Side-chain requirements of a nanobody directed against THEM4

The target is the acyl-coenzyme A thioesterase THEM4 from Lachnospiraceae.

Target sequence: MTEKVQFKHCFVCGPENPIGLHVPIEEGDKKAWCRWTAGEDFAGYTNVLHGGIMASIMDDLMAHATYSLGIEVVTAHLEMDYKSPAYIGDELDCEAHVTDVGKGRSMRLEGTIYCGDRLVVQARSVMVIVAHFGEDKK

Starting nanobody, numbered sequentially along the chain: QVQLQESGGGLVQPGGSLRLSCAASGSSIRFYRMGWYRQAPGKQRELVAAISSAGMITYADSVKGRFTISRDNAKNTVYLQMNSLKPEDTAVYYCTATLFGSERRYWGQGTQVTVSS

The two are predicted to dock like this:
């Protein structure tokens, strides 16, 4: 198994954050994805997953989608379109990919969240390169 | 914008197998969520299987363990391997495509699958 870039205390994917979501993020070439079940501790309204939790998952996922390029990024812009609610207990399929690598230090990404065949979120972002990390493909 | 053409349907005995293909044209399916729906006479159209652009897969409960969806982006084609077929699987099967970041869903013409002795 290839060692992933990880931030131990990340709220979304960090294995050492005691209040984190511990989302098991998978990475590919300029893409990232996860399957995550909405726990009741993350509710907004009764029985409804908080929209901010989905935004946090999407934000982290979009950063992970850039890691195959050997870079670290920060989010400059995140746009979330909530197409339908997610409910506590829903199994969410989340994915993101790089759509454009600009000439400067910025990149554009797109993402979605589905529950089964139901679209929950469409998302877009602009990420800014802040570092190039060393070789991590051993 | 994308056009979908299903093939591989036909008559098969219970317990048999079929492989459906969905050839896409007009656009690459690379960024499409692809799927199979079916409609039996007198019934509502229902999801059978879907596969995201990243390869995440969802099956209807009635077909889990018997059906396998796959995609080959290089051939612009989606497949549905159907094993252990039952008379209840008899339906017209439709290929679908939904472009990433769009609400528009495209449909093929459908292919008939009949499971009968």
């Amino acid at each position: 198994m290839t060692e992933k870039v990880q931030f131990k205390h990340c709220f979304v994917c960090g294995p050492e954050n005691p209040i984190g979501l511990h989302v098991p993020i998978e990475e590919g070439d300029k893409k990232a994805w996860c399957r995550w079940t909405a726990g009741e501790d993350f509710a907004g309204y009764t029985n409804v997953l908080h929209g901010g939790i989905m935004a946090s998952i999407m934000d982290d996922l979009m950063a992970h989608a850039t890691y195959s390029l050997g870079i670290e990024v920060v989010t400059a812009h995140l746009e979330m379109d909530y197409k339908s609610p997610a409910y506590i207990g829903d199994e969410l399929d989340c994915e993101a990919h790089v759509t454009d690598v600009g000439k400067g230090r910025s990149m554009r990404l797109e993402g979605t969240i589905y529950c089964g065949d139901r679209l929950v979120v469409q998302a877009r972002s602009v990420m800014v390169i802040v570092a190039h990390f060393g070789e991590d493909k051993k | 914008q994308v056009q979908l053409q299903e093939s591989g349907g036909g008559l098969v005995q219970p317990g048999g197998s079929l492989r459906l293909s969905c050839a896409a044209s007009g656009s690459s399916i690379r960024f499409y969520r692809m799927g199979w729906y079916r409609q039996a006479p007198g019934k509502q159209r229902e999801l059978v299987a879907a596969i995201s652009s990243a390869g995440m897969i969802t099956y209807a409960d009635s077909v889990k363990g018997r059906f396998t969806i796959s995609r080959d982006n290089a051939k612009n084609t989606v497949y549905l391997q159907m094993n252990s077929l039952k008379p209840e699987d008899t339906a017209v099967y439709y290929c679908t495509a939904t472009l990433f970041g769009s609400e528009r869903r495209y449909w093929g013409q459908g292919t008939q699958v009949t499971v009968s002795s």

All structures and effects on binding described here are computed, and none has been measured.

1. The first step is Phe31Leu in CDR1 of the binder, where phenylalanine rests against target His97. Compared with the starting design, the substitution is predicted to enhance affinity greatly, and the variant becomes the running best. Leucine meets the same histidine. A smaller aliphatic group may fit there more easily, but the contacts alone do not explain so large a gain.

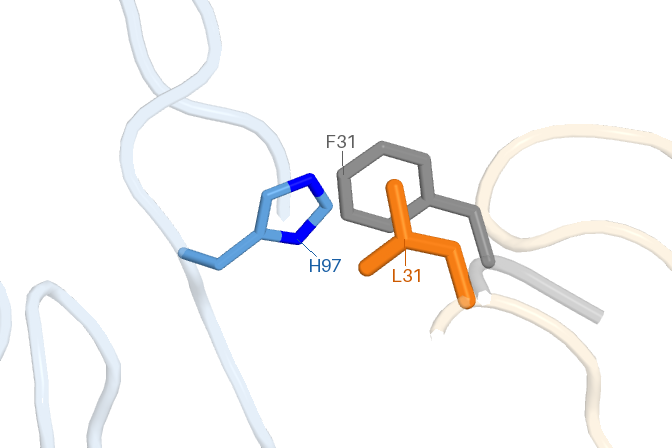
Phe31Leu beside target His97, with the old side chain in gray, the new one in orange and the target in blue. Each close-up shows one of several predicted models, with close polar atoms joined by dashes; some don't hold up in repeat predictions, and the text doesn't count them.

2. Gly101Met alters a CDR3 residue whose backbone forms a hydrogen bond with target Gln122. Carrying it, the binder is expected to bind far better than the running best, and the substitution is kept. Methionine preserves the bond and adds packing against target Glu110, Gln122 and Arg124. Its flexible, nonpolar side chain probably covers the aliphatic portions of these long polar residues, which glycine cannot reach.

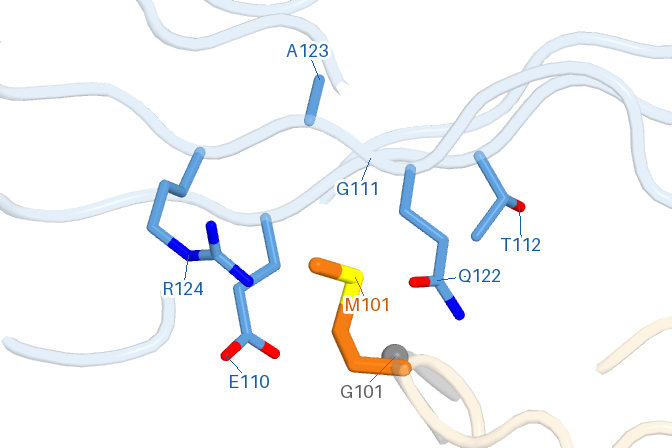
Gly101Met with nearby target residues, including Glu110, Gln122 and Arg124.

3. Here Ser53Gly/Arg105Gly is examined, replacing a CDR2 serine hydrogen-bonded to target Glu95 and a CDR3 arginine salt-bridged to target Asp117. Predicted binding is sharply diminished, and the pair is discarded. The variant cannot be placed reliably on the target. Lost polar contacts and greater loop flexibility could both contribute, but this step cannot divide the damage between the substitutions.

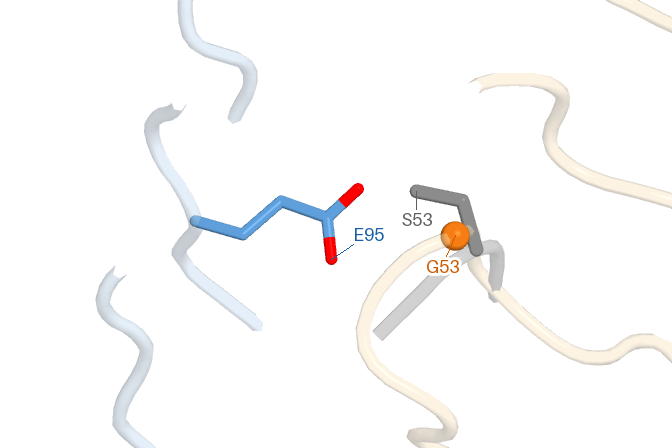
Ser53Gly beside target Glu95.

4. Met56Ile changes a CDR2 residue that lies against target Trp33, Asp93, Cys94 and Glu95. Its computed binding places it far below the running best, so methionine stays. Isoleucine still touches Trp33 and Asp93 but loses Cys94 and Glu95. Elsewhere, binder Tyr37 gains packing against target Asp117 and binder Thr58 gains a hydrogen bond to target Asp93, without making up the difference. A shorter, β-branched side chain seems less able to lie along these target strands.

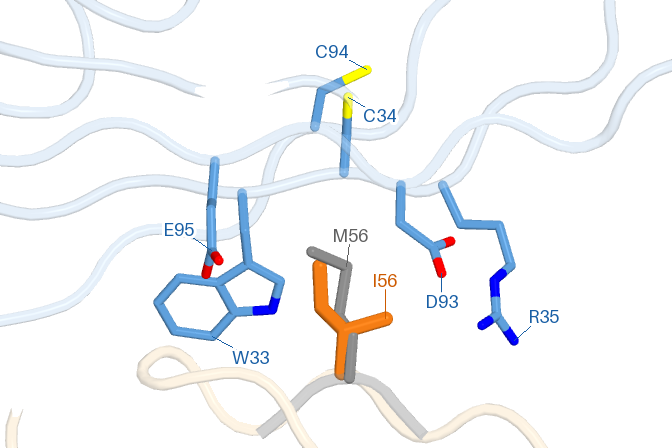
Met56Ile among target residues including Trp33, Asp93, Cys94 and Glu95.

5. Arg33Gly removes a CDR1 side chain that leans on target Tyr114, hydrogen-bonds to the backbone of Gly116 and forms a salt bridge with Asp117. Predicted binding goes down steeply, and the running best is unchanged. No dependable model of the complex emerges. Arginine probably anchors the binder to this target loop by combining reach, charge and hydrogen-bond donors, none of which a position without a side chain can replace.

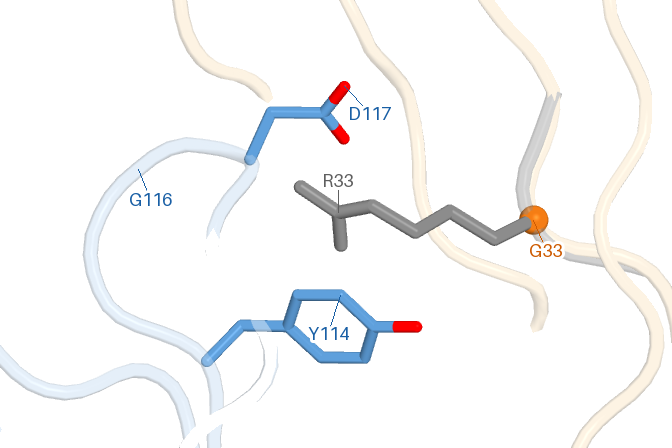
Arg33Gly laid onto the earlier design's pose, with target Tyr114, Gly116 and Asp117.

6. Phe100Ala shortens a CDR3 residue whose ring covers target Glu95, His97, Glu110, Gly111 and Thr112. Compared with the running best, it is predicted to reduce affinity and is not adopted. Alanine instead touches target Tyr114 and makes a backbone hydrogen bond to Gln122. The likely cost is the loss of broad packing across neighbouring strands, a surface that suits a flat ring and is too wide for a methyl group.

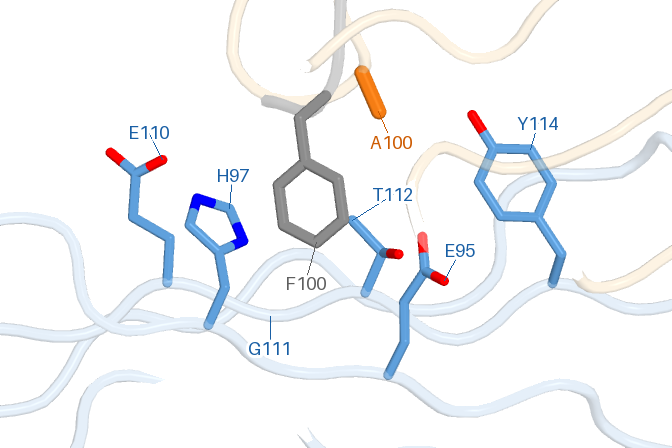
Phe100Ala with target Glu95, His97, Glu110, Gly111, Thr112 and Tyr114.

7. Arg33Ile puts a branched hydrophobic residue in place of the binder arginine that engages target Tyr114, Gly116 and Asp117. With this substitution, the binder is modelled to bind far worse than the running best, and arginine is retained. The bound orientation is uncertain. Since isoleucine fails as glycine does, nonpolar bulk appears to be no substitute for the length and polar interactions of arginine.

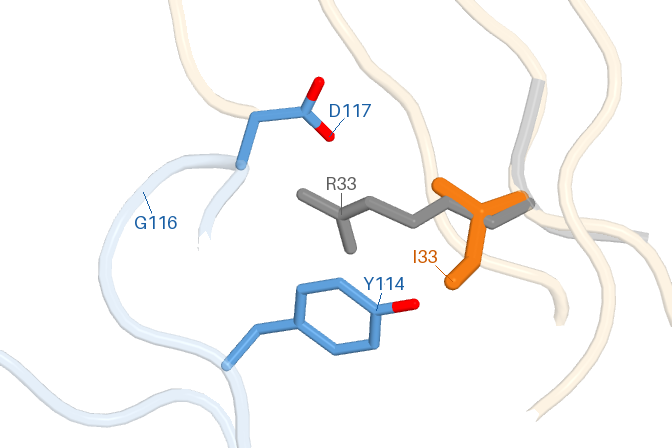
Arg33Ile superimposed on the earlier design's pose, beside target Tyr114, Gly116 and Asp117.

8. This step examines Met56Tyr, which brings an aromatic ring to the binder position contacting target Trp33 and Asp93 through Glu95. Computed binding is strongly diminished, and the substitution is dropped. The complex is too uncertain for new contacts to be assigned. Although tyrosine could in principle stack with tryptophan, its rigid ring may not fit a space that accommodates the slender methionine.

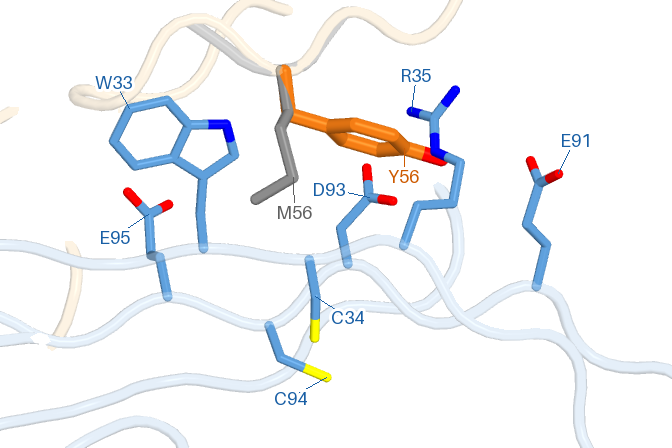
Met56Tyr laid onto the earlier design's pose, near target residues including Trp33, Arg35, Asp93 and Glu95.

9. Arg105Tyr replaces the CDR3 arginine that pairs with target Asp117. Evaluation against the target puts its predicted affinity far below that of the running best, which stands. No convincing binding mode is found. Tyrosine is large and can donate a hydrogen bond, but it is neutral, so loss of the salt bridge is a plausible cause. Removal of this arginine may therefore also account for much of the loss in step 3.

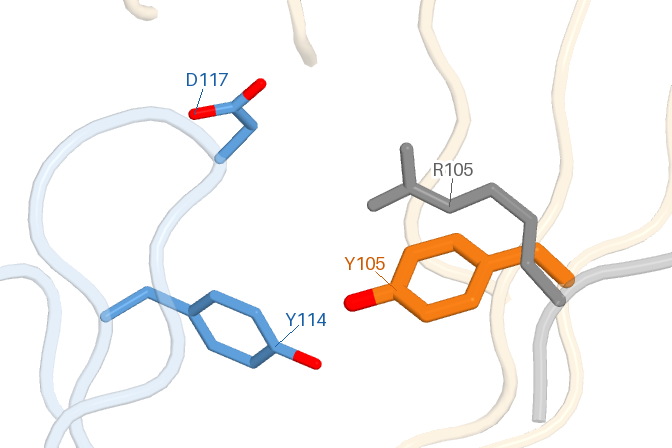
Arg105Tyr with target Tyr114 and Asp117.

10. Met56Val places a small hydrophobic side chain where the binder's methionine spans target Trp33, Asp93, Cys94 and Glu95. Expected binding falls sharply, and methionine again remains. The variant has no well-defined position on the target. Taken with isoleucine and tyrosine, valine suggests that hydrophobicity is insufficient here and that a long, unbranched, flexible shape matters.

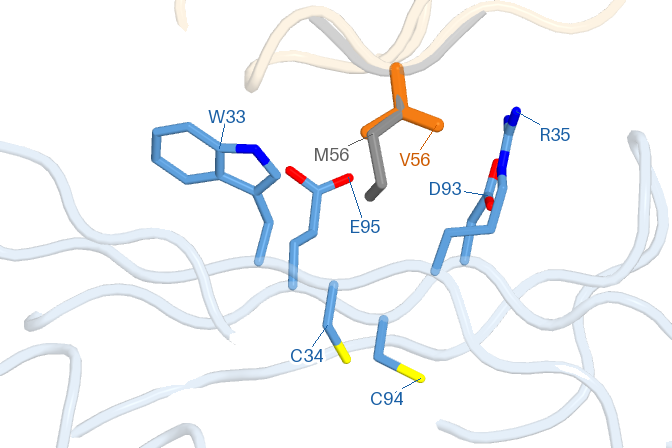
Met56Val overlaid on the earlier design's pose, with target residues including Trp33, Asp93, Cys94 and Glu95.

11. Phe100Arg introduces a positive charge in place of the binder ring that lies over target Glu95, His97 and Glu110 through Thr112. Relative to the running best, it is predicted to reduce affinity severely and is rejected. No trustworthy interface is obtained, despite the nearby glutamates. Together with the milder loss from alanine, this suggests that the patch favours aromatic packing, and that burying a charge there may carry an additional cost.

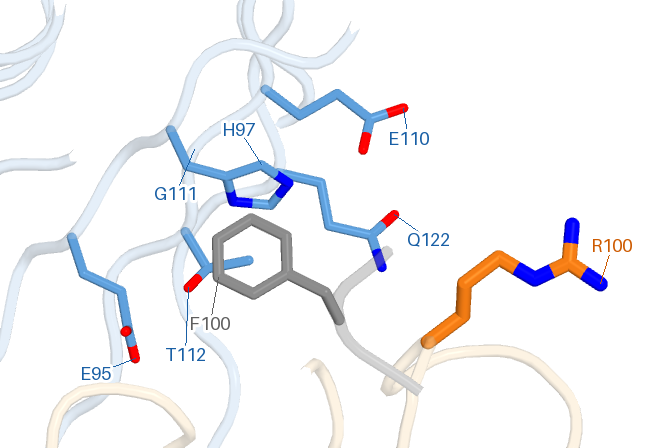
Phe100Arg laid onto the earlier design's pose, among target residues including Glu95, His97, Glu110 and Thr112.

12. Ser52Lys exchanges a CDR2 serine, hydrogen-bonded to target Glu95, for a long cationic residue. Carrying lysine, the binder is predicted to bind far worse than the running best, so serine is kept. How the variant would sit on the target is unresolved. Lysine complements glutamate in charge, but it is probably too long for a site where a short hydroxyl side chain already reaches its partner.

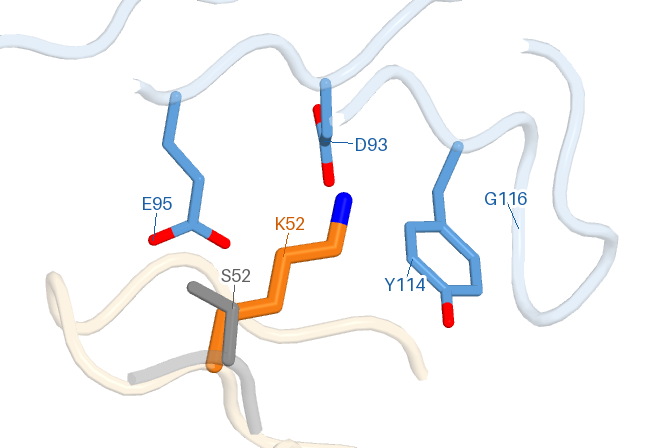
Ser52Lys superimposed on the earlier design's pose, with target Asp93, Glu95, Tyr114 and Gly116.

13. Here Ser53Arg is examined, at the adjacent binder serine that also hydrogen-bonds to target Glu95. Modelled binding is greatly diminished, and the running best stays as it is. No reliable contacts can be given for the arginine. As at position 52, a bulky residue may prevent the close approach of CDR2, outweighing any attraction between opposite charges.

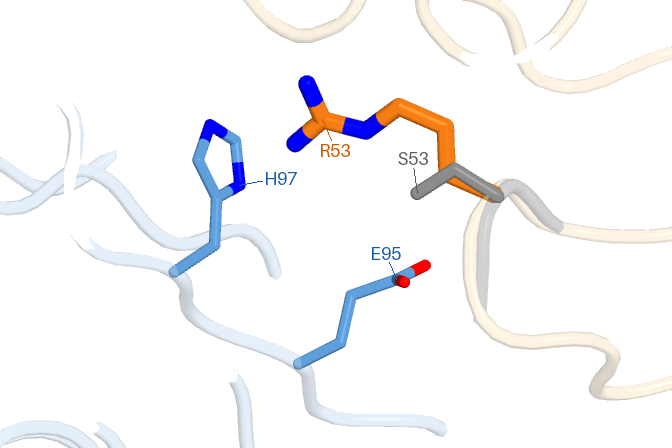
Ser53Arg overlaid on the earlier design's pose, beside target Glu95 and His97.

14. Ile57Thr/Thr98Val changes a CDR2 residue whose backbone hydrogen-bonds to target Arg35 and a CDR3 residue that only grazes target Tyr114. Computed binding places the pair above the running best, and both substitutions are carried forward. Thr57 keeps the backbone bond and Val98 remains at the fringe of Tyr114, so the contacts do not explain the gain. Effects on solvation or loop support are possible, and neither substitution can be credited alone.

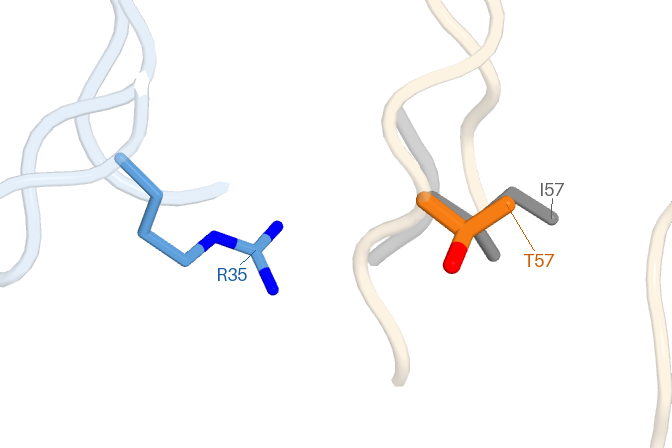
Ile57Thr beside target Arg35.

15. Thr57Glu adds a negative charge at the binder position that holds target Arg35 through its backbone. Predicted binding stays about the same, and the running best keeps threonine. Glutamate makes the same backbone bond, with no salt bridge to Arg35 apparent. The bond's persistence with isoleucine, threonine and glutamate suggests that it depends little on the side chain.

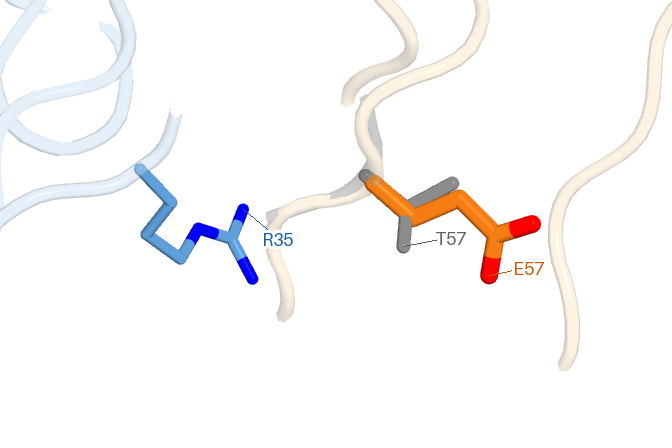
Thr57Glu beside target Arg35.

The best design overall carries Phe31Leu/Ile57Thr/Thr98Val/Gly101Met. It is predicted to bind far better than the starting nanobody, and its interface is modelled with confidence.

Final sequence: QVQLQESGGGLVQPGGSLRLSCAASGSSIRLYRMGWYRQAPGKQRELVAAISSAGMTTYADSVKGRFTISRDNAKNTVYLQMNSLKPEDTAVYYCTAVLFMSERRYWGQGTQVTVSS

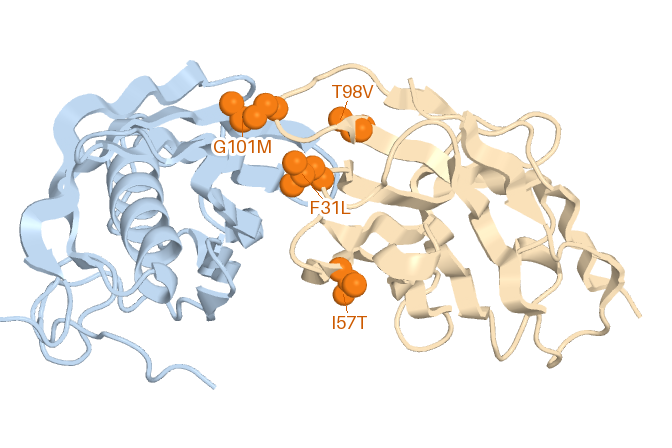
The whole final complex, with the target in pale blue, the binder in pale orange and the side chains that differ from the start as orange spheres.

The predictions favour a binder that packs across the target's strands while holding the loop at Gly116 and Asp117 through polar contacts. Packing is best served by an aromatic ring at binder position 100 and by long, flexible methionines at 56 and 101. The loop calls for the positive charge and reach of binder Arg33 and Arg105, while the small Ser52 and Ser53 suit the close approach to target Glu95. The modelled interface also includes binder Tyr37 and Leu47 at target Asp117, binder Ala54 at target Trp33 and Glu95, binder Thr58 at target Gly116, and binder Glu103 at target Lys83 and Leu119, although no step tests these positions.

At binder position 31, leucine is preferred to phenylalanine, even though it is not among the final interface contacts. Position 57 contacts the target through its backbone and accepts threonine or glutamate about equally. The predictions argue against replacing either anchoring arginine with a neutral residue, putting a branched or aromatic side chain at 56, or removing the ring at 100. They also argue against placing long cationic residues at 52, 53 or 100 merely because the facing target surface is acidic.